# Designing a minibinder against VapC, edit by edit

An arginine stood out on our target, the ribonuclease VapC from Gemmatimonadota: a long, positively charged side chain on a strand, right beside a patch of greasy residues. We followed an 85-residue helical minibinder as it was edited against this site. Nothing here was measured, and every structure and every effect on binding is a computed prediction.

Target sequence: MIVYAESSAVLAWLLGEARGDEVAQALGGAERIVASDLTLVECERVLIRAWSSGLLSEAARADQGAHLSRAAARWTILTLDEAVTERARRPFPLEPVRTLDALHLACALVARSAAPDVAVLSLDQHVLENATRLGFEVLP

Starting binder: MPTSALERALRRALRRLARRGAAAVTSADMRREFRKVYERFPDRFSIEEIREAVDRVFNRPGSSGLAQRLGLFADVFLREVERRQ

Folding the sequences together gives this model.
Amino acid sequence: MIVYAESSAVLAWLLGEARGDEVAQALGGAERIVASDLTLVECERVLIRAWSSGLLSEAARADQGAHLSRAAARWTILTLDEAVTERARRPFPLEPVRTLDALHLACALVARSAAPDVAVLSLDQHVLENATRLGFEVLP
Amino acid sequence: MPTSALERALRRALRRLARRGAAAVTSADMRREFRKVYERFPDRFSIEEIREAVDRVFNRPGSSGLAQRLGLFADVFLREVERRQ
């Protein structure tokens, strides 16, 4: 079906972290992957921090960034437009919700407004709990 | 019939919805507009031609959030039509 990929899942997949293979399976089973400008920003900021702290070489940072860009070229990357930001300014079922998580959940809601069978793919427990309460199927 | 007619109809649908503001557009609004476009060209275009037009108009880099939502709706709709054939 359609899968909204939240940043924690994309990072685990990209960096080969724990549960990254479960995420890869969920991404591979999707008819279409939706993410957001926020997803791309968050993932790139993590790569930059890993490089600046000495955990990644400059070459590895560039390689991982290119890998993300190639994958994302096949995804729908939602802009954080008025539909998203207005929804993110409203309460979610399990407050408090961090601003970045509110934006992800709002993006998932906007995607569902266009395509009713959207699942939320995340490794963040609080994101998953809110998504469940909002009526999303959750992955992995 | 050339796909430019289909692309123009898709662009007009997007412009009509955009006048409402992206936050005010509902799924029913998108359904109504896409159905009008789809039904205007019965059997004039293959599913693949329609998919290509949708991609050209709605799924390009720099597309508005509203265009992206229409692209998602159209993708689901066209997959359903394809399954029934």

That arginine was the target's R32, and it began in a salt bridge with the binder's D75. The binder's fourth helix supplied most of the interface, with Q68 hydrogen-bonded to the target's backbone and L72 resting on the greasy patch. Each variant was built from, and compared with, the best design up to that point, which we call the parent sequence. Edits always refer to the binder.

## 1. M30E and V81E

Together, M30E and V81E were predicted to weaken binding. The methionine had rested against the target's A114, a contact the glutamate did not keep, while position 81 stayed off the interface. The binder's R69 also lost its hydrogen bond to target S113. Trading a greasy contact for a charge was a plausible cost, though the edits were not separated.

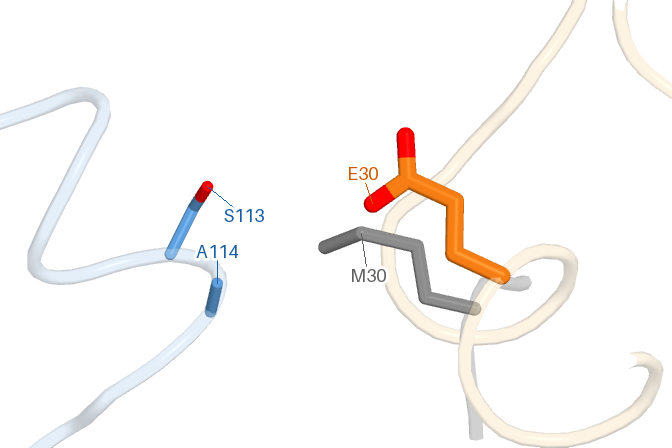
M30E near target S113 and A114, with the old side chain gray, the new one orange and target residues blue. Each close-up shows one of several predicted models, with close polar atoms joined by dashes; only those that persist from model to model count as bonds in the text.

## 2. D75W

D75W was predicted to strengthen binding greatly. The aspartate's salt bridge with target R32 gave way to a tryptophan lying against that arginine, whose long chain and flat charged tip suit an aromatic ring. Meanwhile the binder's D55 took over the salt bridge, its R79 paired with target E31, and its N59 hydrogen-bonded to the backbone of the target's own W75. The arginine now had both a ring and an acid as partners, which may explain the gain. This variant became the parent sequence.

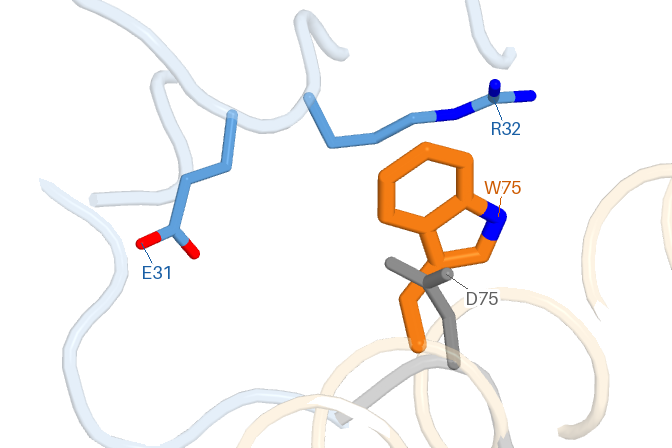
D75W beside target E31 and R32.

## 3. L72E

With L72E, binding was predicted to weaken sharply. The leucine had sat on target V34, T76 and A111, and without it the binder could not be placed reliably. A carboxylate there would probably give up its water and find no opposite charge in the patch.

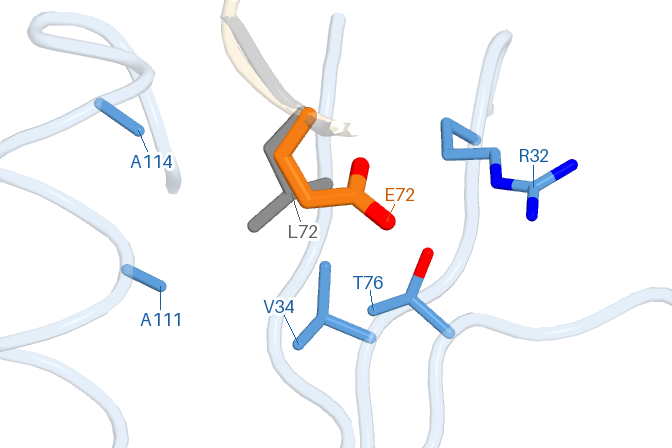
L72E laid onto the parent's pose, among target R32, V34, T76, A111 and A114.

## 4. S27G and N59F

The pair S27G and N59F was predicted to weaken binding. Position 27 only grazed target S113 either way. Phenylalanine, however, could not make the asparagine's hydrogen bond to the backbone of target W75, and merely brushed R32 and T76. The binder's D55 lost its salt bridge too. These polar losses may have outweighed the contacts gained elsewhere.

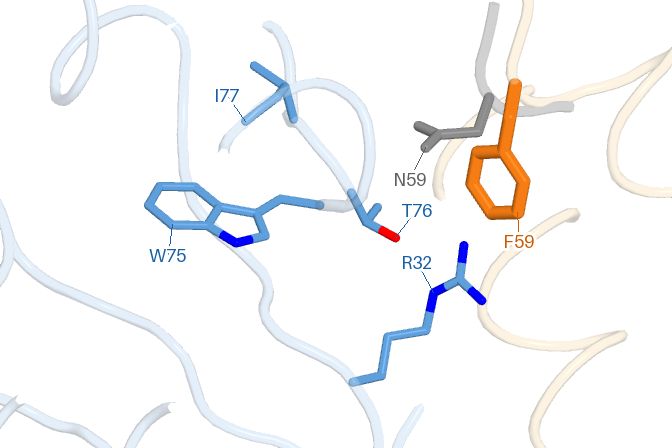
N59F near target R32, W75, T76 and I77.

## 5. G65R and W75Y

Combining G65R with W75Y was predicted to weaken binding severely, and left no trustworthy model of the complex. The glycine had lain close to target T79 and D81, and the tryptophan against R32. Tyrosine kept a ring, whereas arginine added bulk where there had been no side chain, but either edit could have been responsible.

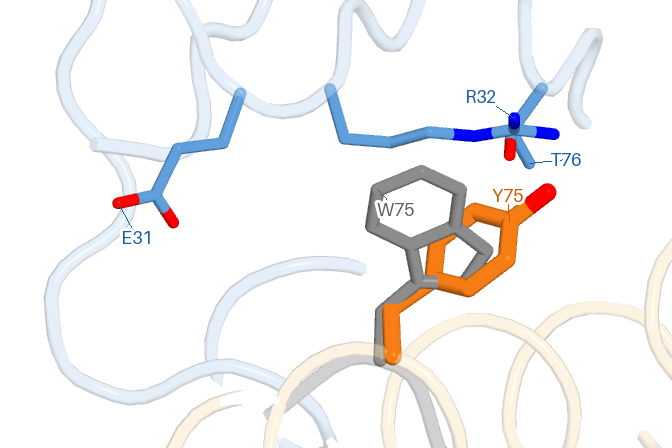
W75Y laid onto the parent's pose, near target E31, R32 and T76.

## 6. G65N and L72Y

A large weakening of binding was predicted for G65N with L72Y, and again the binder's placement became uncertain. Asparagine enlarged the residue facing target T79 and D81, while tyrosine put a rigid ring and a hydroxyl over V34, T76 and A111. Crowding at either spot was plausible.

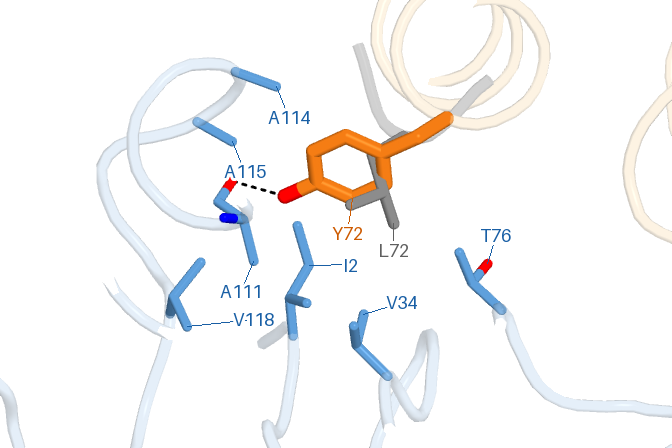
L72Y among target I2, V34, T76, A111, A114 and A115.

## 7. S64D and G65E

S64D and G65E were together predicted to weaken binding heavily. Serine and glycine had made only glancing contact around target T79, and their replacements gave no dependable pose. Two new acids near the target's acidic D81 might have brought repulsion as well as bulk.

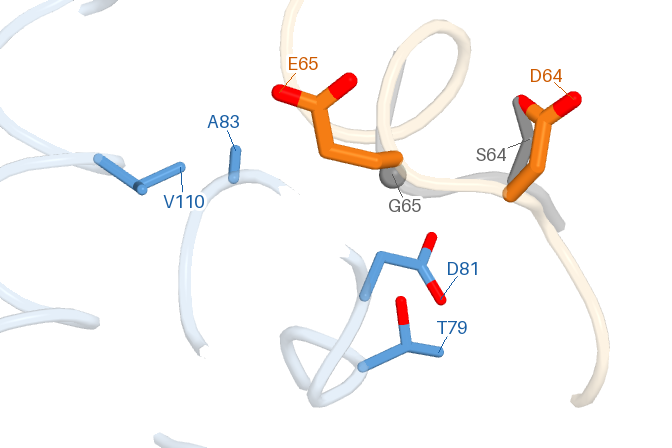
S64D and G65E near target T79, D81, A83 and V110.

## 8. G65E

On its own, G65E was still predicted to weaken binding greatly, with no reliable docking. So this edit needed no help from S64D. Positive, neutral and negative replacements had all fared badly here, although only glutamate was tried alone. The simplest inference was that the helix passed too close to target T79 and D81 to fit a longer side chain.

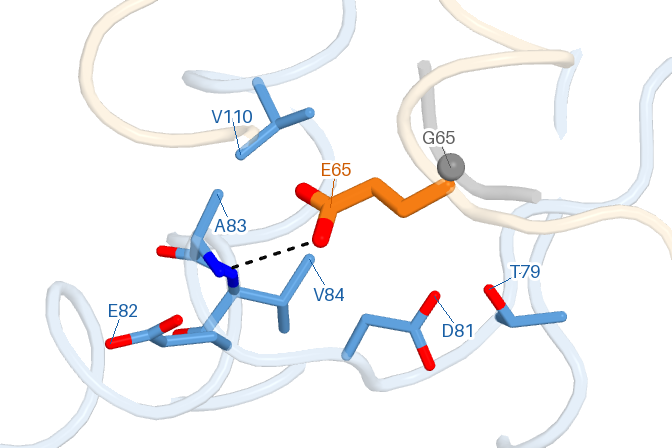
G65E near target T79, D81, E82 and A83.

## 9. F73P

F73P was predicted to weaken binding drastically. The phenylalanine had only skimmed target A114, which hardly explained why the complex could no longer be modelled with confidence. Proline lacks the backbone hydrogen a helix needs, so it probably distorted the binder's main contact helix.

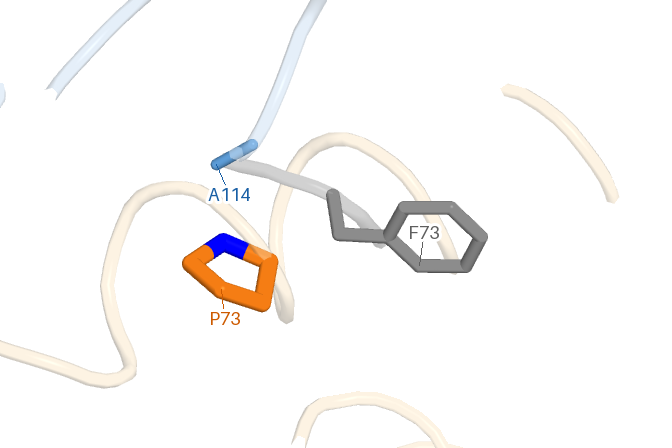
F73P beside target A114.

## 10. W75F

Next came W75F, which was predicted to strengthen binding. Tryptophan had leaned on target R32, whereas phenylalanine met I2 and E31 as well. The binder's A22 and A23 also settled against target E82, and its S27 hydrogen-bonded to the backbone of S113. The smaller ring seemed to let the binder seat more snugly, and this variant became the parent sequence.

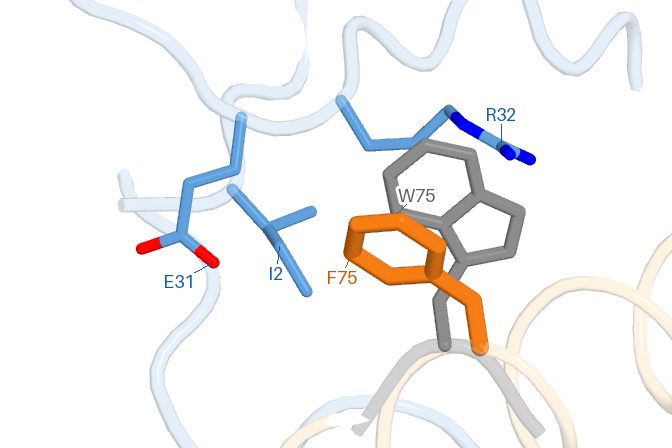
W75F with target I2, E31 and R32.

## 11. A22D and F75D

For A22D with F75D, the prediction was a steep weakening of binding. Aspartate 75 restored the original salt bridge to target R32 but gave up the ring's contacts with I2 and E31. Aspartate 22 left target E82 and sat near the like-charged D81. The binder's G65 also lost a backbone hydrogen bond to target T79. Both edits may have hurt, and the recovered salt bridge did not compensate.

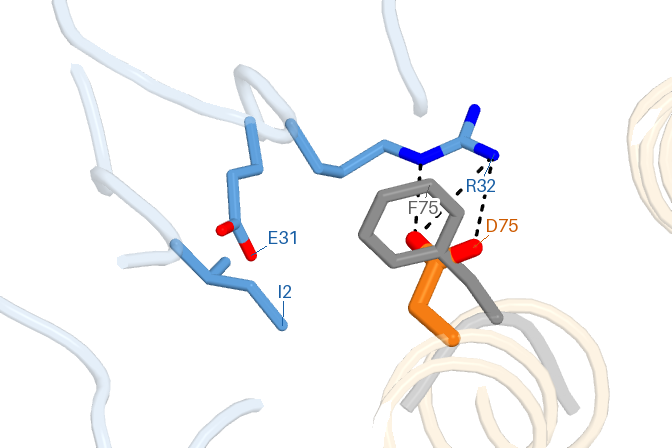
F75D with target I2, E31 and R32.

## 12. A22K

A22K was predicted to weaken binding. A lysine might seem a natural partner for target D81 and E82, yet it formed no lasting contact where alanine had touched E82. The binder's A23 and F73 lost their contacts, and G65 its hydrogen bond. Close fit apparently mattered more to this loop than opposite charge.

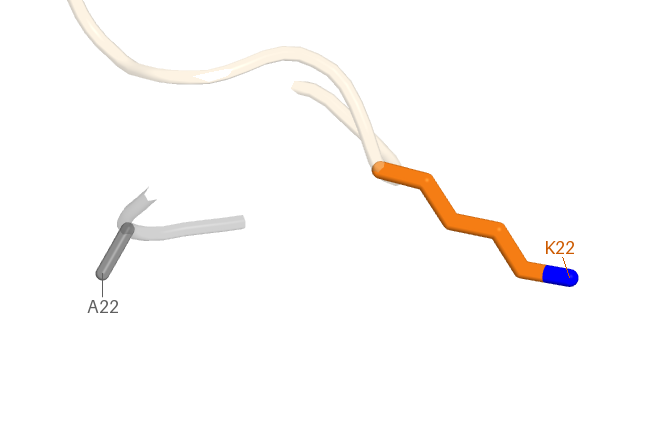
A22K with the old binder laid onto the new pose, and no target residue close enough to be drawn.

## 13. R69D

Reversing a charge with R69D was predicted to weaken binding greatly, and no convincing pose remained. The arginine had lain against target V110, presumably through its hydrocarbon stem. Aspartate offered little such surface and brought a negative charge close to a greasy residue.

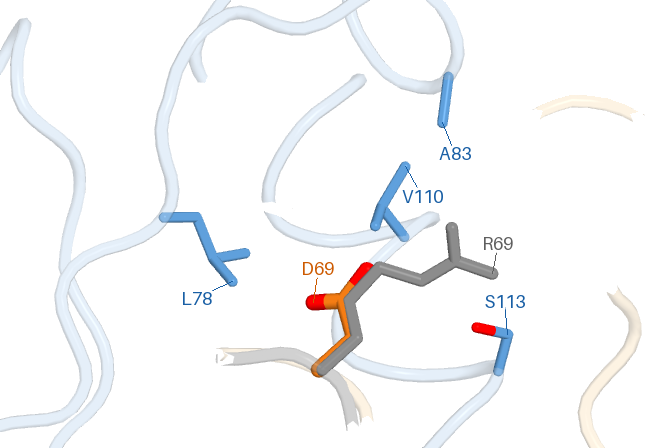
R69D laid onto the parent's pose, near target L78, A83, V110 and S113.

## 14. A22V and P42R

A22V and P42R were jointly predicted to strengthen binding. Where alanine had touched target E82, valine rested against D81, offering a little more surface without a charge. Position 42 had no regular contact with the target as proline or arginine, but could have affected the binder's own second helix. Neither edit could be credited alone, and both passed into the parent sequence.

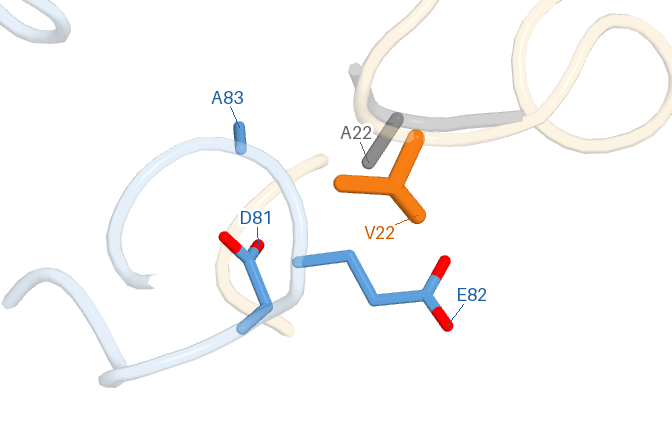
A22V beside target D81, E82 and A83.

## 15. D55F and L66E

D55F with L66E was predicted to weaken binding by a wide margin. Phenylalanine spread over target R32, A73, R74 and W75 but sacrificed the salt bridge to R32, while glutamate, like the leucine before it, grazed the acidic D81. New salt bridges formed elsewhere, yet the binder's V22, A23 and M30 all lost their contacts. Gains on one side may have come at the other side's expense.

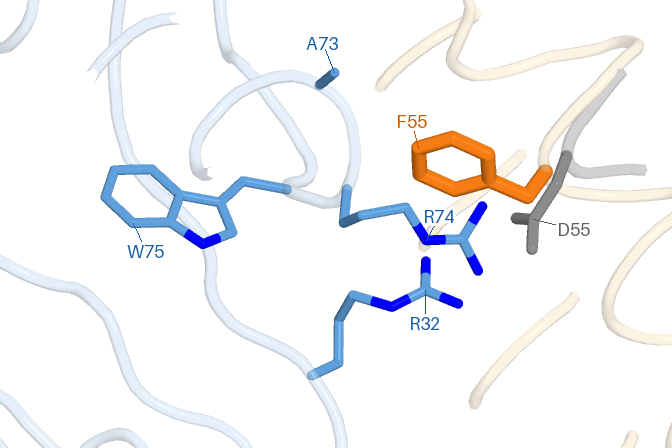
D55F against target R32, A73, R74 and W75.

## 16. M30H

The single edit M30H was predicted to weaken binding strongly. Histidine failed to hold the methionine's contact with target A114, and the binder's V22 and Q68 slipped from target D81 and T76 respectively. As with glutamate earlier, a more polar residue seemed a poor substitute for a flexible, greasy one.

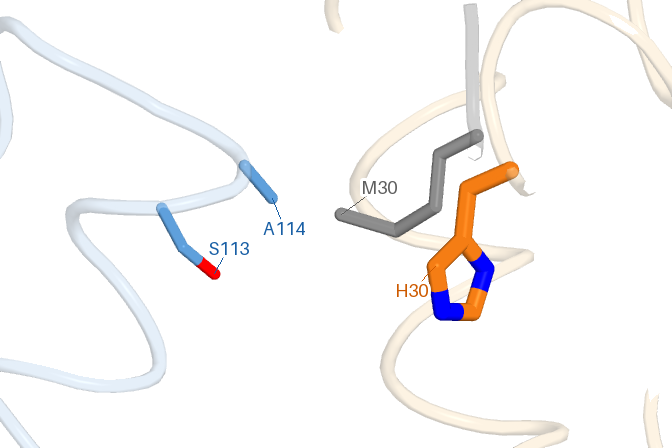
M30H near target S113 and A114.

## 17. S64L

Binding was predicted to weaken with S64L. Leucine skimmed target T79 just as serine had, and the binder's Q68 lost contact with target T76. These small changes did not clearly explain the result.

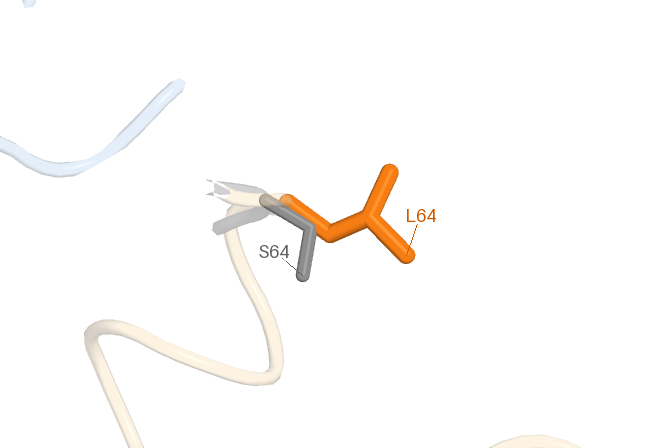
S64L, with no target residue close enough to be drawn.

## 18. L66V and R69H

L66V and R69H together were predicted to weaken binding substantially. Valine lost the leucine's faint touch on target D81, and histidine exchanged the arginine's contact with V110 for a hydrogen bond to S113. The binder's V22, A23 and M30 again came away. As with R69D, a shorter side chain at 69 may have been the trouble, though L66V could have contributed.

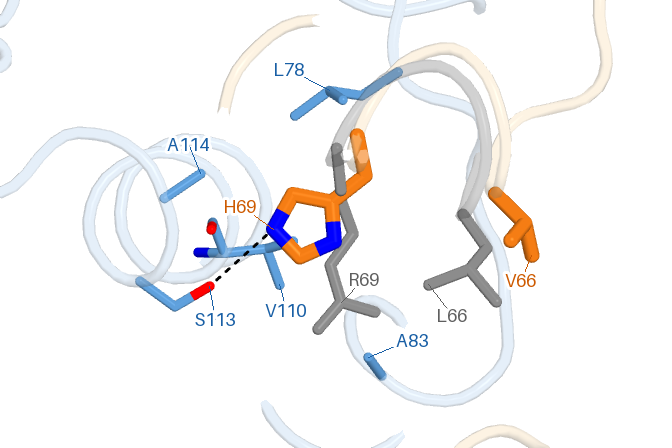
R69H and L66V near target L78, A83, V110, S113 and A114.

## What this target wants from a binder

The best design was the variant from step 14, which differed from the start by A22V, P42R and D75F. Its interface was modelled with confidence, and it was predicted to bind far more strongly than the starting binder.

Final binder: MPTSALERALRRALRRLARRGVAAVTSADMRREFRKVYERFRDRFSIEEIREAVDRVFNRPGSSGLAQRLGLFAFVFLREVERRQ

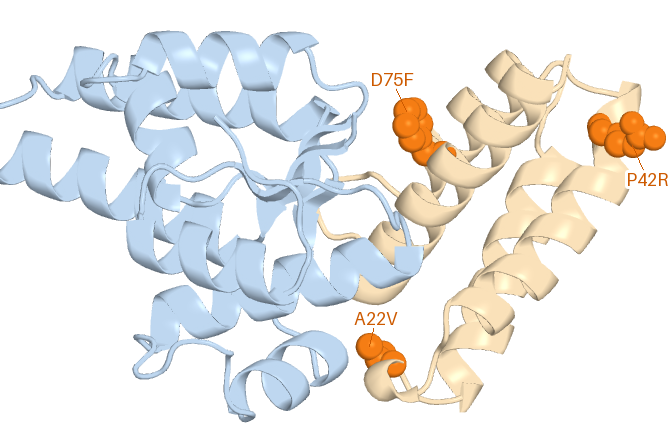
The final complex, with the target pale blue, the binder pale orange and side chains that differ from the start as orange spheres.

The predictions favored an unbroken fourth helix with a greasy center. On the binder, that meant leucine at 72 over target I2, V34, A111, A114 and A115, flanked by F73 and V76. At 75 they favored a ring against target R32, with phenylalanine ahead of tryptophan and both ahead of aspartate. Binder M30 and the long R69 completed the cover over target A114 and V110.

Around that center, the favored design kept polar partners: binder D55 for target R32, R79 for E31 and D117, and S27, N59 and Q68 for the target's backbone. Near target T79, D81 and E82, the predictions favored compact, uncharged binder residues: glycine at 65, serine at 64, and alanine or valine at 22.

They argued against charge in the greasy patch, polar replacements at 30, shorter residues at 69, added bulk at 65 and proline within the contact helix. A new salt bridge or hydrogen bond was no guarantee of stronger predicted binding when close packing was lost along the way.